# Editing an antibody Fv against a YdeI/OmpD-associated protein

The target was a bacterial YdeI/OmpD-associated family protein.

Target sequence: MRKKSVLTLPTNLRNVLIQEDVLAAYEARPFYQRNDYIQWIAGAKRVETANKRIAQMVEELRSGNIYMNMAYNRGKD

Starting Fv, numbered sequentially along each chain: VH: EVQLVESGAEVKKPGSSVKVSCKASGGTSNNYRMSWVRQAPGQGLEWMGRIFVKYGIKRYAQKFQGRVTITADESTSTAYMELSSLRSEDTAVYYCARRDLDENNPNSEYWGQGTTVTVSS VL: QSALTQPASVSGSLGQSVTISCTGTSSDLANLRDVSWYQQHPGKAPNLMIYDTTRASGVSNRFSGSKSGNTASLTISGLQAEDEADYYCSSLIGGGRRVFGGGTKLTVL

In silico complex, binder last:
Amino acid sequence: MRKKSVLTLPTNLRNVLIQEDVLAAYEARPFYQRNDYIQWIAGAKRVETANKRIAQMVEELRSGNIYMNMAYNRGKD
Amino acid sequence: EVQLVESGAEVKKPGSSVKVSCKASGGTSNNYRMSWVRQAPGQGLEWMGRIFVKYGIKRYAQKFQGRVTITADESTSTAYMELSSLRSEDTAVYYCARRDLDENNPNSEYWGQGTTVTVSS
Amino acid sequence: QSALTQPASVSGSLGQSVTISCTGTSSDLANLRDVSWYQQHPGKAPNLMIYDTTRASGVSNRFSGSKSGNTASLTISGLQAEDEADYYCSSLIGGGRRVFGGGTKLTVL
């Protein structure tokens, strides 16, 4: 079996997660979700978009039930 | 080195609002946290809230939720704190405090001189 | 009645050491996180002394911080007259919010 590489959380983003008290929530996410967040933010072509994605990530980690979308309800899937 | 200069002292009536400004000089990055902390006469420090300026992420102490608004204008390097529905117990010195989030200054924090707000009838 | 409890006052003689405690009183503060210590002289803004357990830039090595579980401590060795001030701890408390301790007045005898 082959595991995907875990992408390194950029230092500035890690600092935001610490200050928002969501670093533990991030580290509890499966590897594919963590990597997707990093790639999603890095894939932004404009700084304004990257910043909006970071803010959305923080709110999703705070709520606990959302992943790269405004709403994700496991009970409805 | 960053310096923070706050707006001048204010005398307000109960029920009104106050907006305190905090202008930064010497900083070149928008990647910082600006916090607002107040201190009533003879009392301790009370955290009100903060904004991560680059990302626009705001958090307020539960006590002030609904009455406080924290904003920043990057073009003027100025942060603002507005407190509405003022009461006599809001009489205090209001401080702004900046912590840079980049790798170069993780343990540096800059404080404004404080703004005295007096709420009296 | 802060969620972080500090002694109201502590004192020590010139050249001695003192320790100021900061203790969380709720489940949200069972493990203190991102603790900071501030010194405040009368009429002045607070000054950051310790970030977590690391001295802030320019702070004398006479100041040291530690934490374990729900408790953080600031130790000041080799007390000097200018150390007489109010000292505050702060910690994250959840939801990206912070709280200050009630403050400790240090008197140098």

Everything said here about structures and binding comes from computational prediction, not from measurement.

## Heavy-chain loops along the target's helices

The first variant carried heavy Arg59Lys, in CDR-H2, and was disfavored by the calculation. Arginine had formed salt bridges with target Glu20 and Glu59 while lying near the like charge of target Arg62. Lysine lost the bridges and kept the repulsive neighbor, which suggests that arginine's reach and broad guanidinium group mattered beyond its charge.

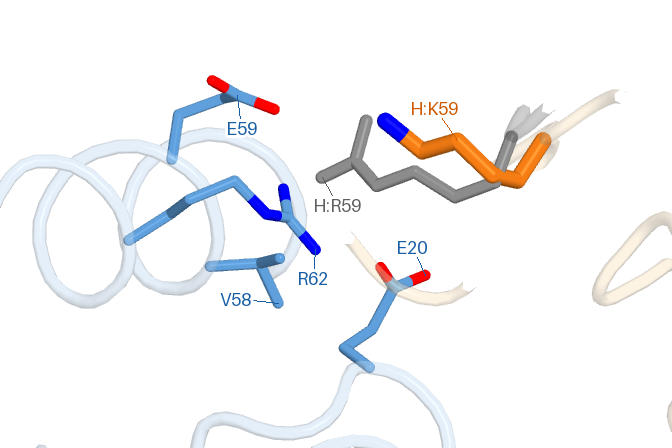
Heavy Arg59Lys, with the old side chain in gray, the new one in orange, and target Glu20, Val58, Glu59 and Arg62 in blue. These views use one predicted model apiece and draw its polar contacts as dashes; only those that persist from model to model count as bonds in the text.

With heavy Glu103Leu, in CDR-H3, computed binding went down. The glutamate had only grazed target Thr11, and the leucine could not be placed reliably, so the contacts offered no clear explanation.

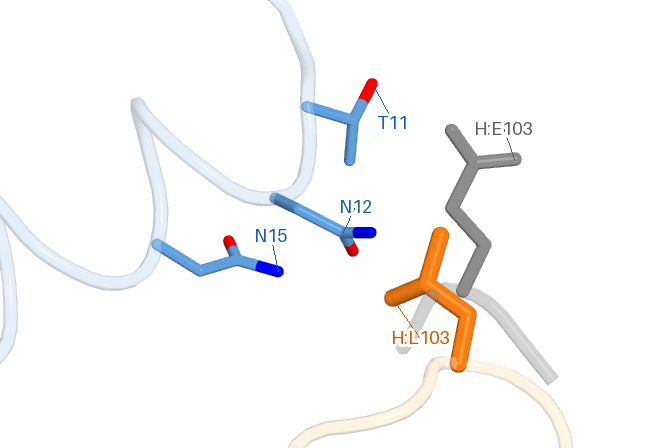
Heavy Glu103Leu beside target Thr11, Asn12 and Asn15.

Heavy Lys54Ile, in CDR-H2, was predicted to stabilize the complex greatly, and this variant became the parent for subsequent edits. Lysine had rested against target Asn51 and made a backbone hydrogen bond with it, whereas isoleucine kept only the packing. Elsewhere, heavy Arg59 settled against target Glu20, and light Asp34 against target Ile18. A stiffer, uncharged side chain may have seated the loop better, though the local contacts alone did not account for so large a gain.

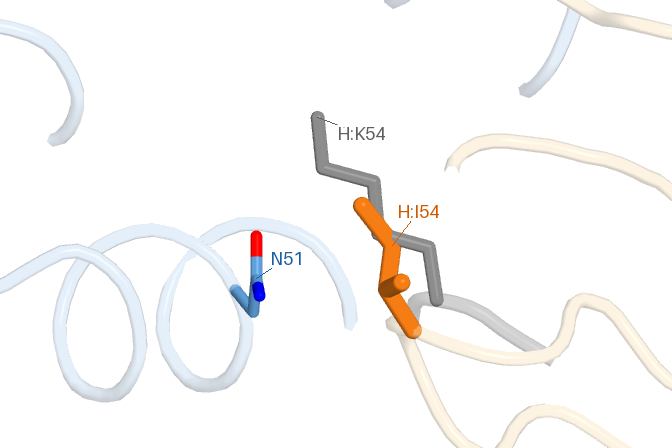
Heavy Lys54Ile next to target Asn51.

## CDR-L1 and CDR-H3

Light Arg33Lys, in CDR-L1, left computed binding about the same and was not kept. Lysine preserved the salt bridge with target Asp21 but gave up arginine's packing against it, while heavy Arg33 gained packing against target Gln19. Unlike heavy position 59, this site seemed to accept either positive side chain.

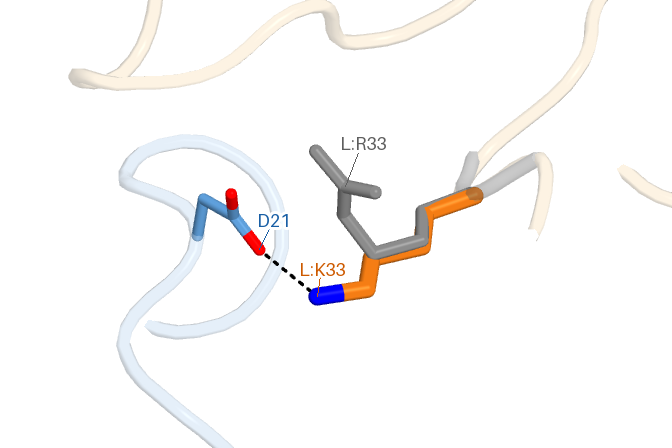
Light Arg33Lys next to target Asp21.

Heavy Glu103Arg was computed to be roughly neutral, so the parent stayed. In this parent the glutamate lay against target Thr11, and arginine traded that contact for a backbone hydrogen bond with target Asn15. Heavy Asn104 also gained a hydrogen bond to target Thr11, and heavy Arg33 packed against target Gln19. The added contacts brought no clear predicted benefit.

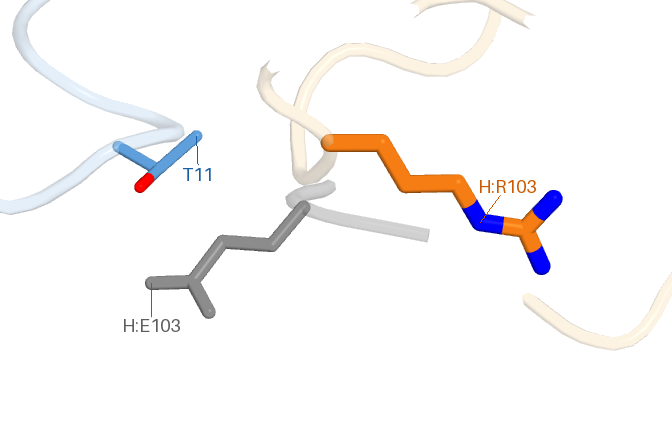
Heavy Glu103Arg with target Thr11.

The calculation disfavored heavy Leu101Tyr, also in CDR-H3. Leucine's backbone hydrogen bond with target Asn15 gave way to packing against the same residue. Heavy Phe52 and Arg59 both stopped packing against target Glu20, although heavy Ile57 began to, and new contacts formed around target Gln19. The bulkier ring may have shifted the loop and disturbed the neighboring fit.

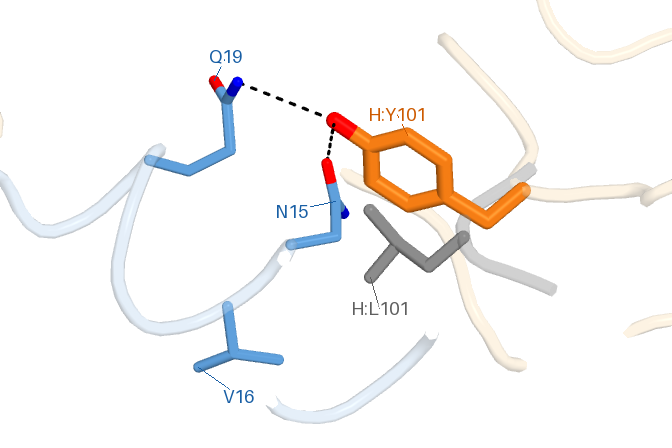
Heavy Leu101Tyr among target Asn15, Val16 and Gln19.

## The aromatic residues of CDR-H2

Heavy Tyr55Phe was predicted to destabilize the complex severely. Tyrosine had hydrogen-bonded to target Asn12 while its ring lay against target Val16, Asn51 and Ile54. Phenylalanine retained the ring contacts but had no hydroxyl for the bond, and heavy Ile57 lost its packing against target Val58. The hydroxyl therefore appeared to be an important anchor for the loop.

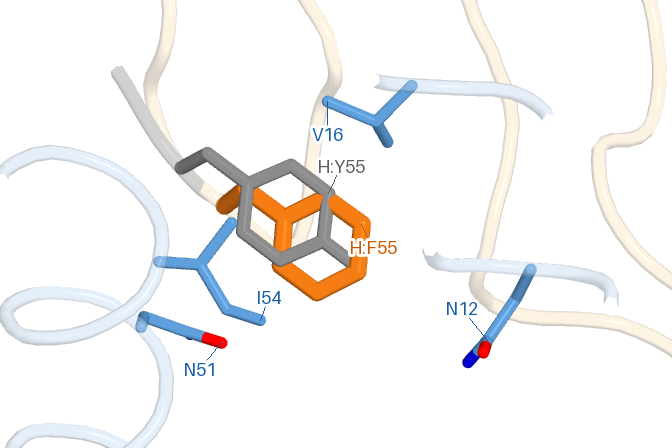
Heavy Tyr55Phe with target Asn12, Val16, Asn51 and Ile54.

Computed binding fell sharply with heavy Phe52Arg. Phenylalanine had covered target Val16, Gln19 and Glu20, and arginine replaced that packing with a salt bridge to Glu20. Despite some new contacts elsewhere, the hydrogen bonds from heavy Arg33 to target Gln19 and from heavy Tyr55 to target Asn12 disappeared. Since heavy Arg50 and Arg59 already paired with target Glu20, another positive charge probably offered little in return for the ring.

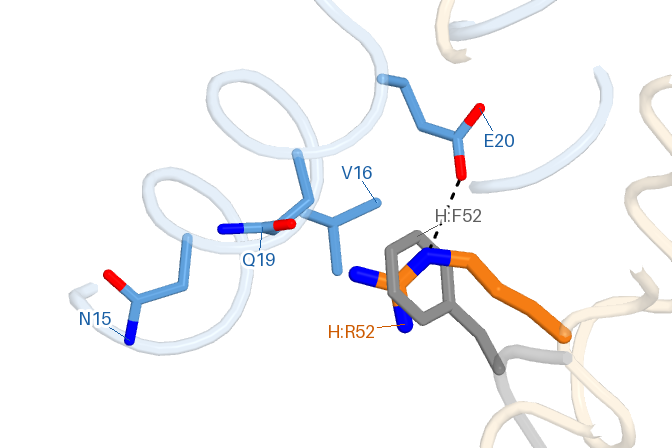
Heavy Phe52Arg among target Asn15, Val16, Gln19 and Glu20.

At the same position, heavy Phe52His was computed to be unfavorable. The smaller, more polar ring only brushed target Val16 and Glu20. Among other rearrangements, heavy Tyr55 again lost its bond to target Asn12. Histidine apparently could not cover this surface as phenylalanine had.

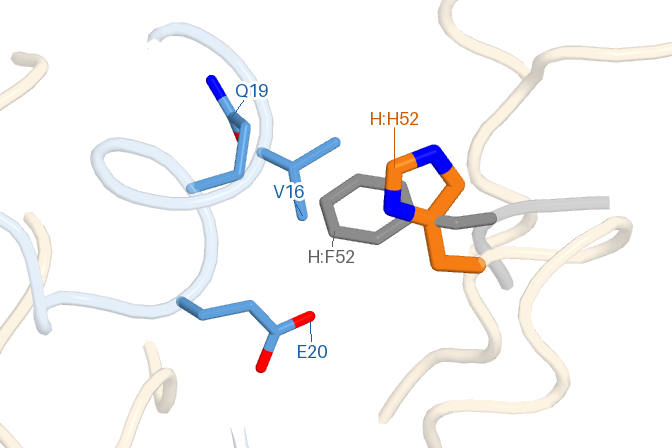
Heavy Phe52His beside target Val16, Gln19 and Glu20.

Heavy Tyr55His lowered computed binding. Histidine still lay against target Ile54 and made a hydrogen bond to target Asn51, but it lost the bond to target Asn12 and the packing against target Val16 and Asn51. Heavy Ile54 and Ile57 also lost packing against target Asn51 and Val58, respectively. Having a polar anchor of its own may explain why histidine cost less than phenylalanine here.

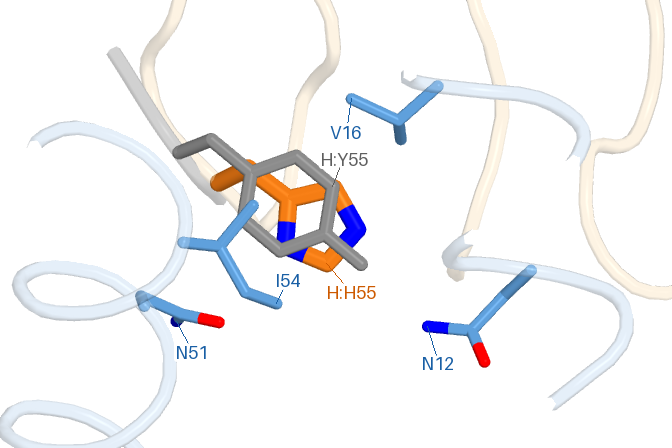
Heavy Tyr55His with target Asn12, Val16, Asn51 and Ile54.

Heavy Phe52Tyr was strongly disfavored by the calculation. The ring still met target Gln19 and Glu20 but no longer packed against target Val16. Light Asp34 gained a hydrogen bond to target Gln19, yet it, light Arg33 and heavy Arg59 all lost packing. Every replacement tried at heavy position 52 added polarity and weakened contact with target Val16, suggesting that the site favored a wholly nonpolar ring.

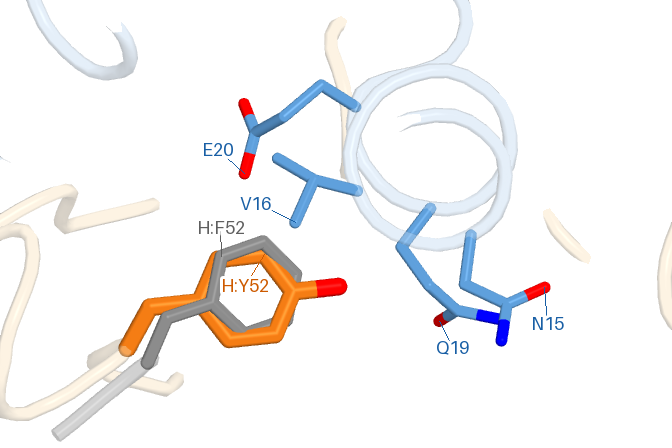
Heavy Phe52Tyr among target Asn15, Val16, Gln19 and Glu20.

## The target patch from Ile18 to Asp21

Light Gly96Gln, in CDR-L3, was predicted to destabilize the complex. Glycine had only skimmed target Gln19, Glu20, Asp21 and Arg62, whereas glutamine pressed against Glu20 and Asp21. Heavy Arg33 moved its hydrogen bond to the backbone of target Gln19 and formed a salt bridge with target Glu20. Meanwhile, heavy Phe52 lost packing against target Val16, as did heavy Ile54 against target Asn51. Filling the space beside the glycine may have nudged CDR-H2 out of place.

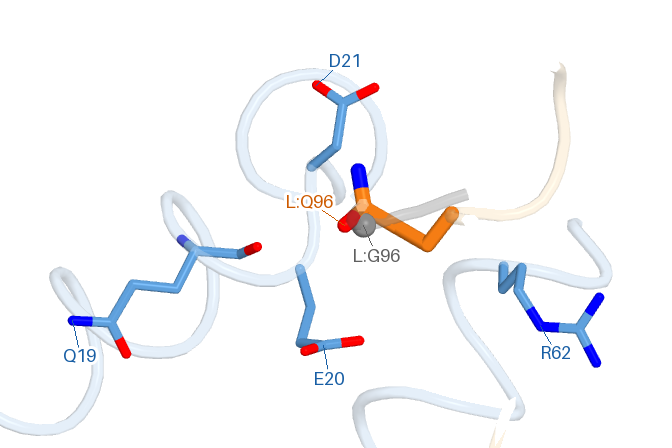
Light Gly96Gln with target Gln19, Glu20, Asp21 and Arg62.

For light Asp34Phe, in CDR-L1, computed binding went down steeply. Both side chains lay against target Ile18, so the hydrophobic ring found no new partner. Light Leu92 lost its packing against target Asp21, and heavy Tyr55 lost its bond to target Asn12. The extra bulk may have altered how the whole Fv sat on the target.

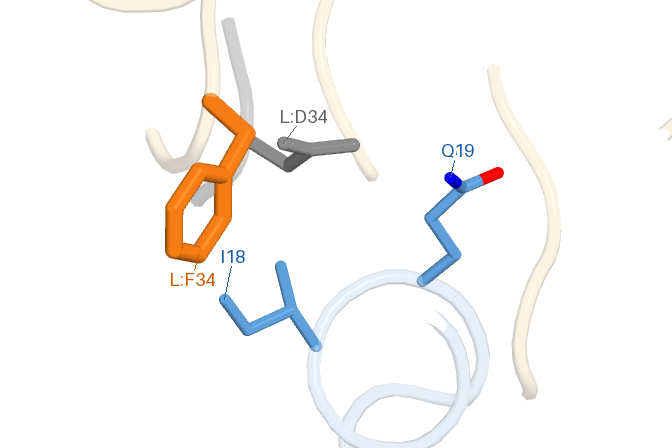
Light Asp34Phe beside target Ile18 and Gln19.

Heavy Arg50Ser, in CDR-H2, was computed to be highly unfavorable. The salt bridge from this position to target Glu20 vanished, and serine made no lasting contact with the target. Heavy Arg33 paired with Glu20 instead but gave up its hydrogen bond to target Gln19, and heavy Phe52 and Ile54 each lost some packing. Recruiting another arginine seemed a poor substitute for the original bridge.

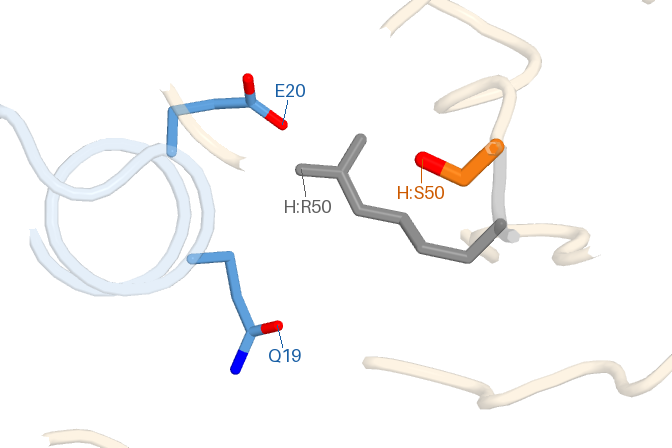
Heavy Arg50Ser beside target Gln19 and Glu20.

## CDR-H3 near target Thr11 and Asn15

Heavy Glu103Thr was favored by the calculation and was kept. Glutamate's packing against target Thr11 was replaced by a backbone hydrogen bond with target Asn15, and heavy Arg33 gained packing against target Gln19. Arginine at position 103 had produced these same changes without benefit, so they did not explain the gain. Given that leucine had been disfavored in the earlier parent, a small, polar side chain may simply have suited this loop best.

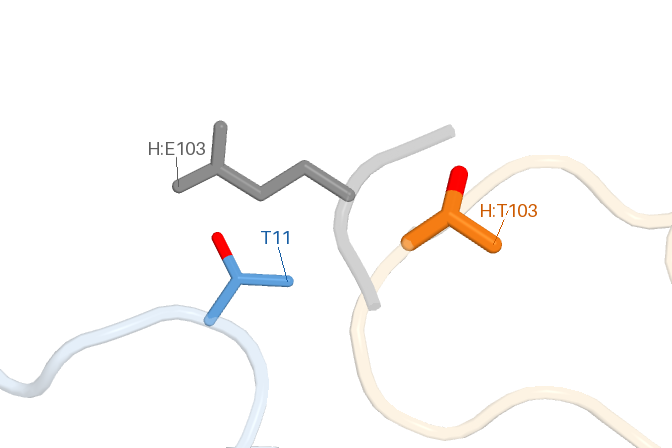
Heavy Glu103Thr with target Thr11.

## The interface as a whole

The best design combined heavy Lys54Ile and Glu103Thr. Its computed binding was far better than that of the starting Fv, and its interface was predicted with confidence.

Final sequence: VH: EVQLVESGAEVKKPGSSVKVSCKASGGTSNNYRMSWVRQAPGQGLEWMGRIFVIYGIKRYAQKFQGRVTITADESTSTAYMELSSLRSEDTAVYYCARRDLDTNNPNSEYWGQGTTVTVSS VL: QSALTQPASVSGSLGQSVTISCTGTSSDLANLRDVSWYQQHPGKAPNLMIYDTTRASGVSNRFSGSKSGNTASLTISGLQAEDEADYYCSSLIGGGRRVFGGGTKLTVL

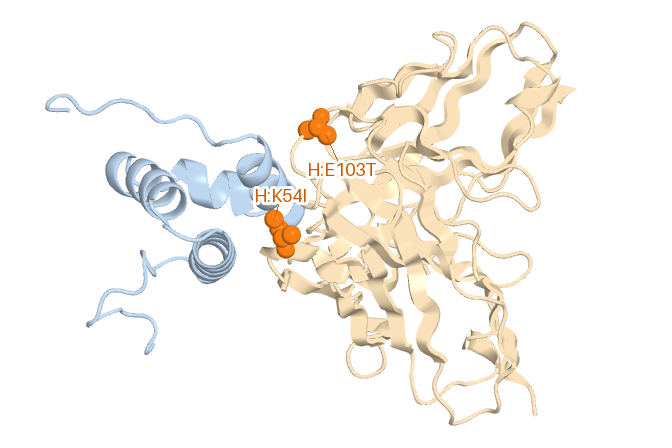
The whole final complex, with the target in pale blue, the binder in pale orange, and the side chains from heavy Lys54Ile and Glu103Thr as orange spheres.

Against this target, the predictions favored an interface carried largely by CDR-H2. They preferred nonpolar heavy Phe52 over target Val16, and heavy Tyr55 with its hydroxyl reaching target Asn12. Arginines at heavy positions 50 and 59 paired with target Glu20, the latter also with target Glu59. Isoleucine was preferred to lysine at heavy position 54, beside target Asn51.

Around that core, the predictions favored heavy Leu101 and a small, polar heavy Thr103, both making backbone hydrogen bonds with target Asn15. Heavy Arg33 held target Gln19, though it was never edited, and either arginine or lysine served at light position 33 opposite target Asp21. The calculations argued against interchanging phenylalanine and tyrosine in CDR-H2, shortening that loop's arginines, or adding bulk at heavy position 101 and light positions 34 and 96.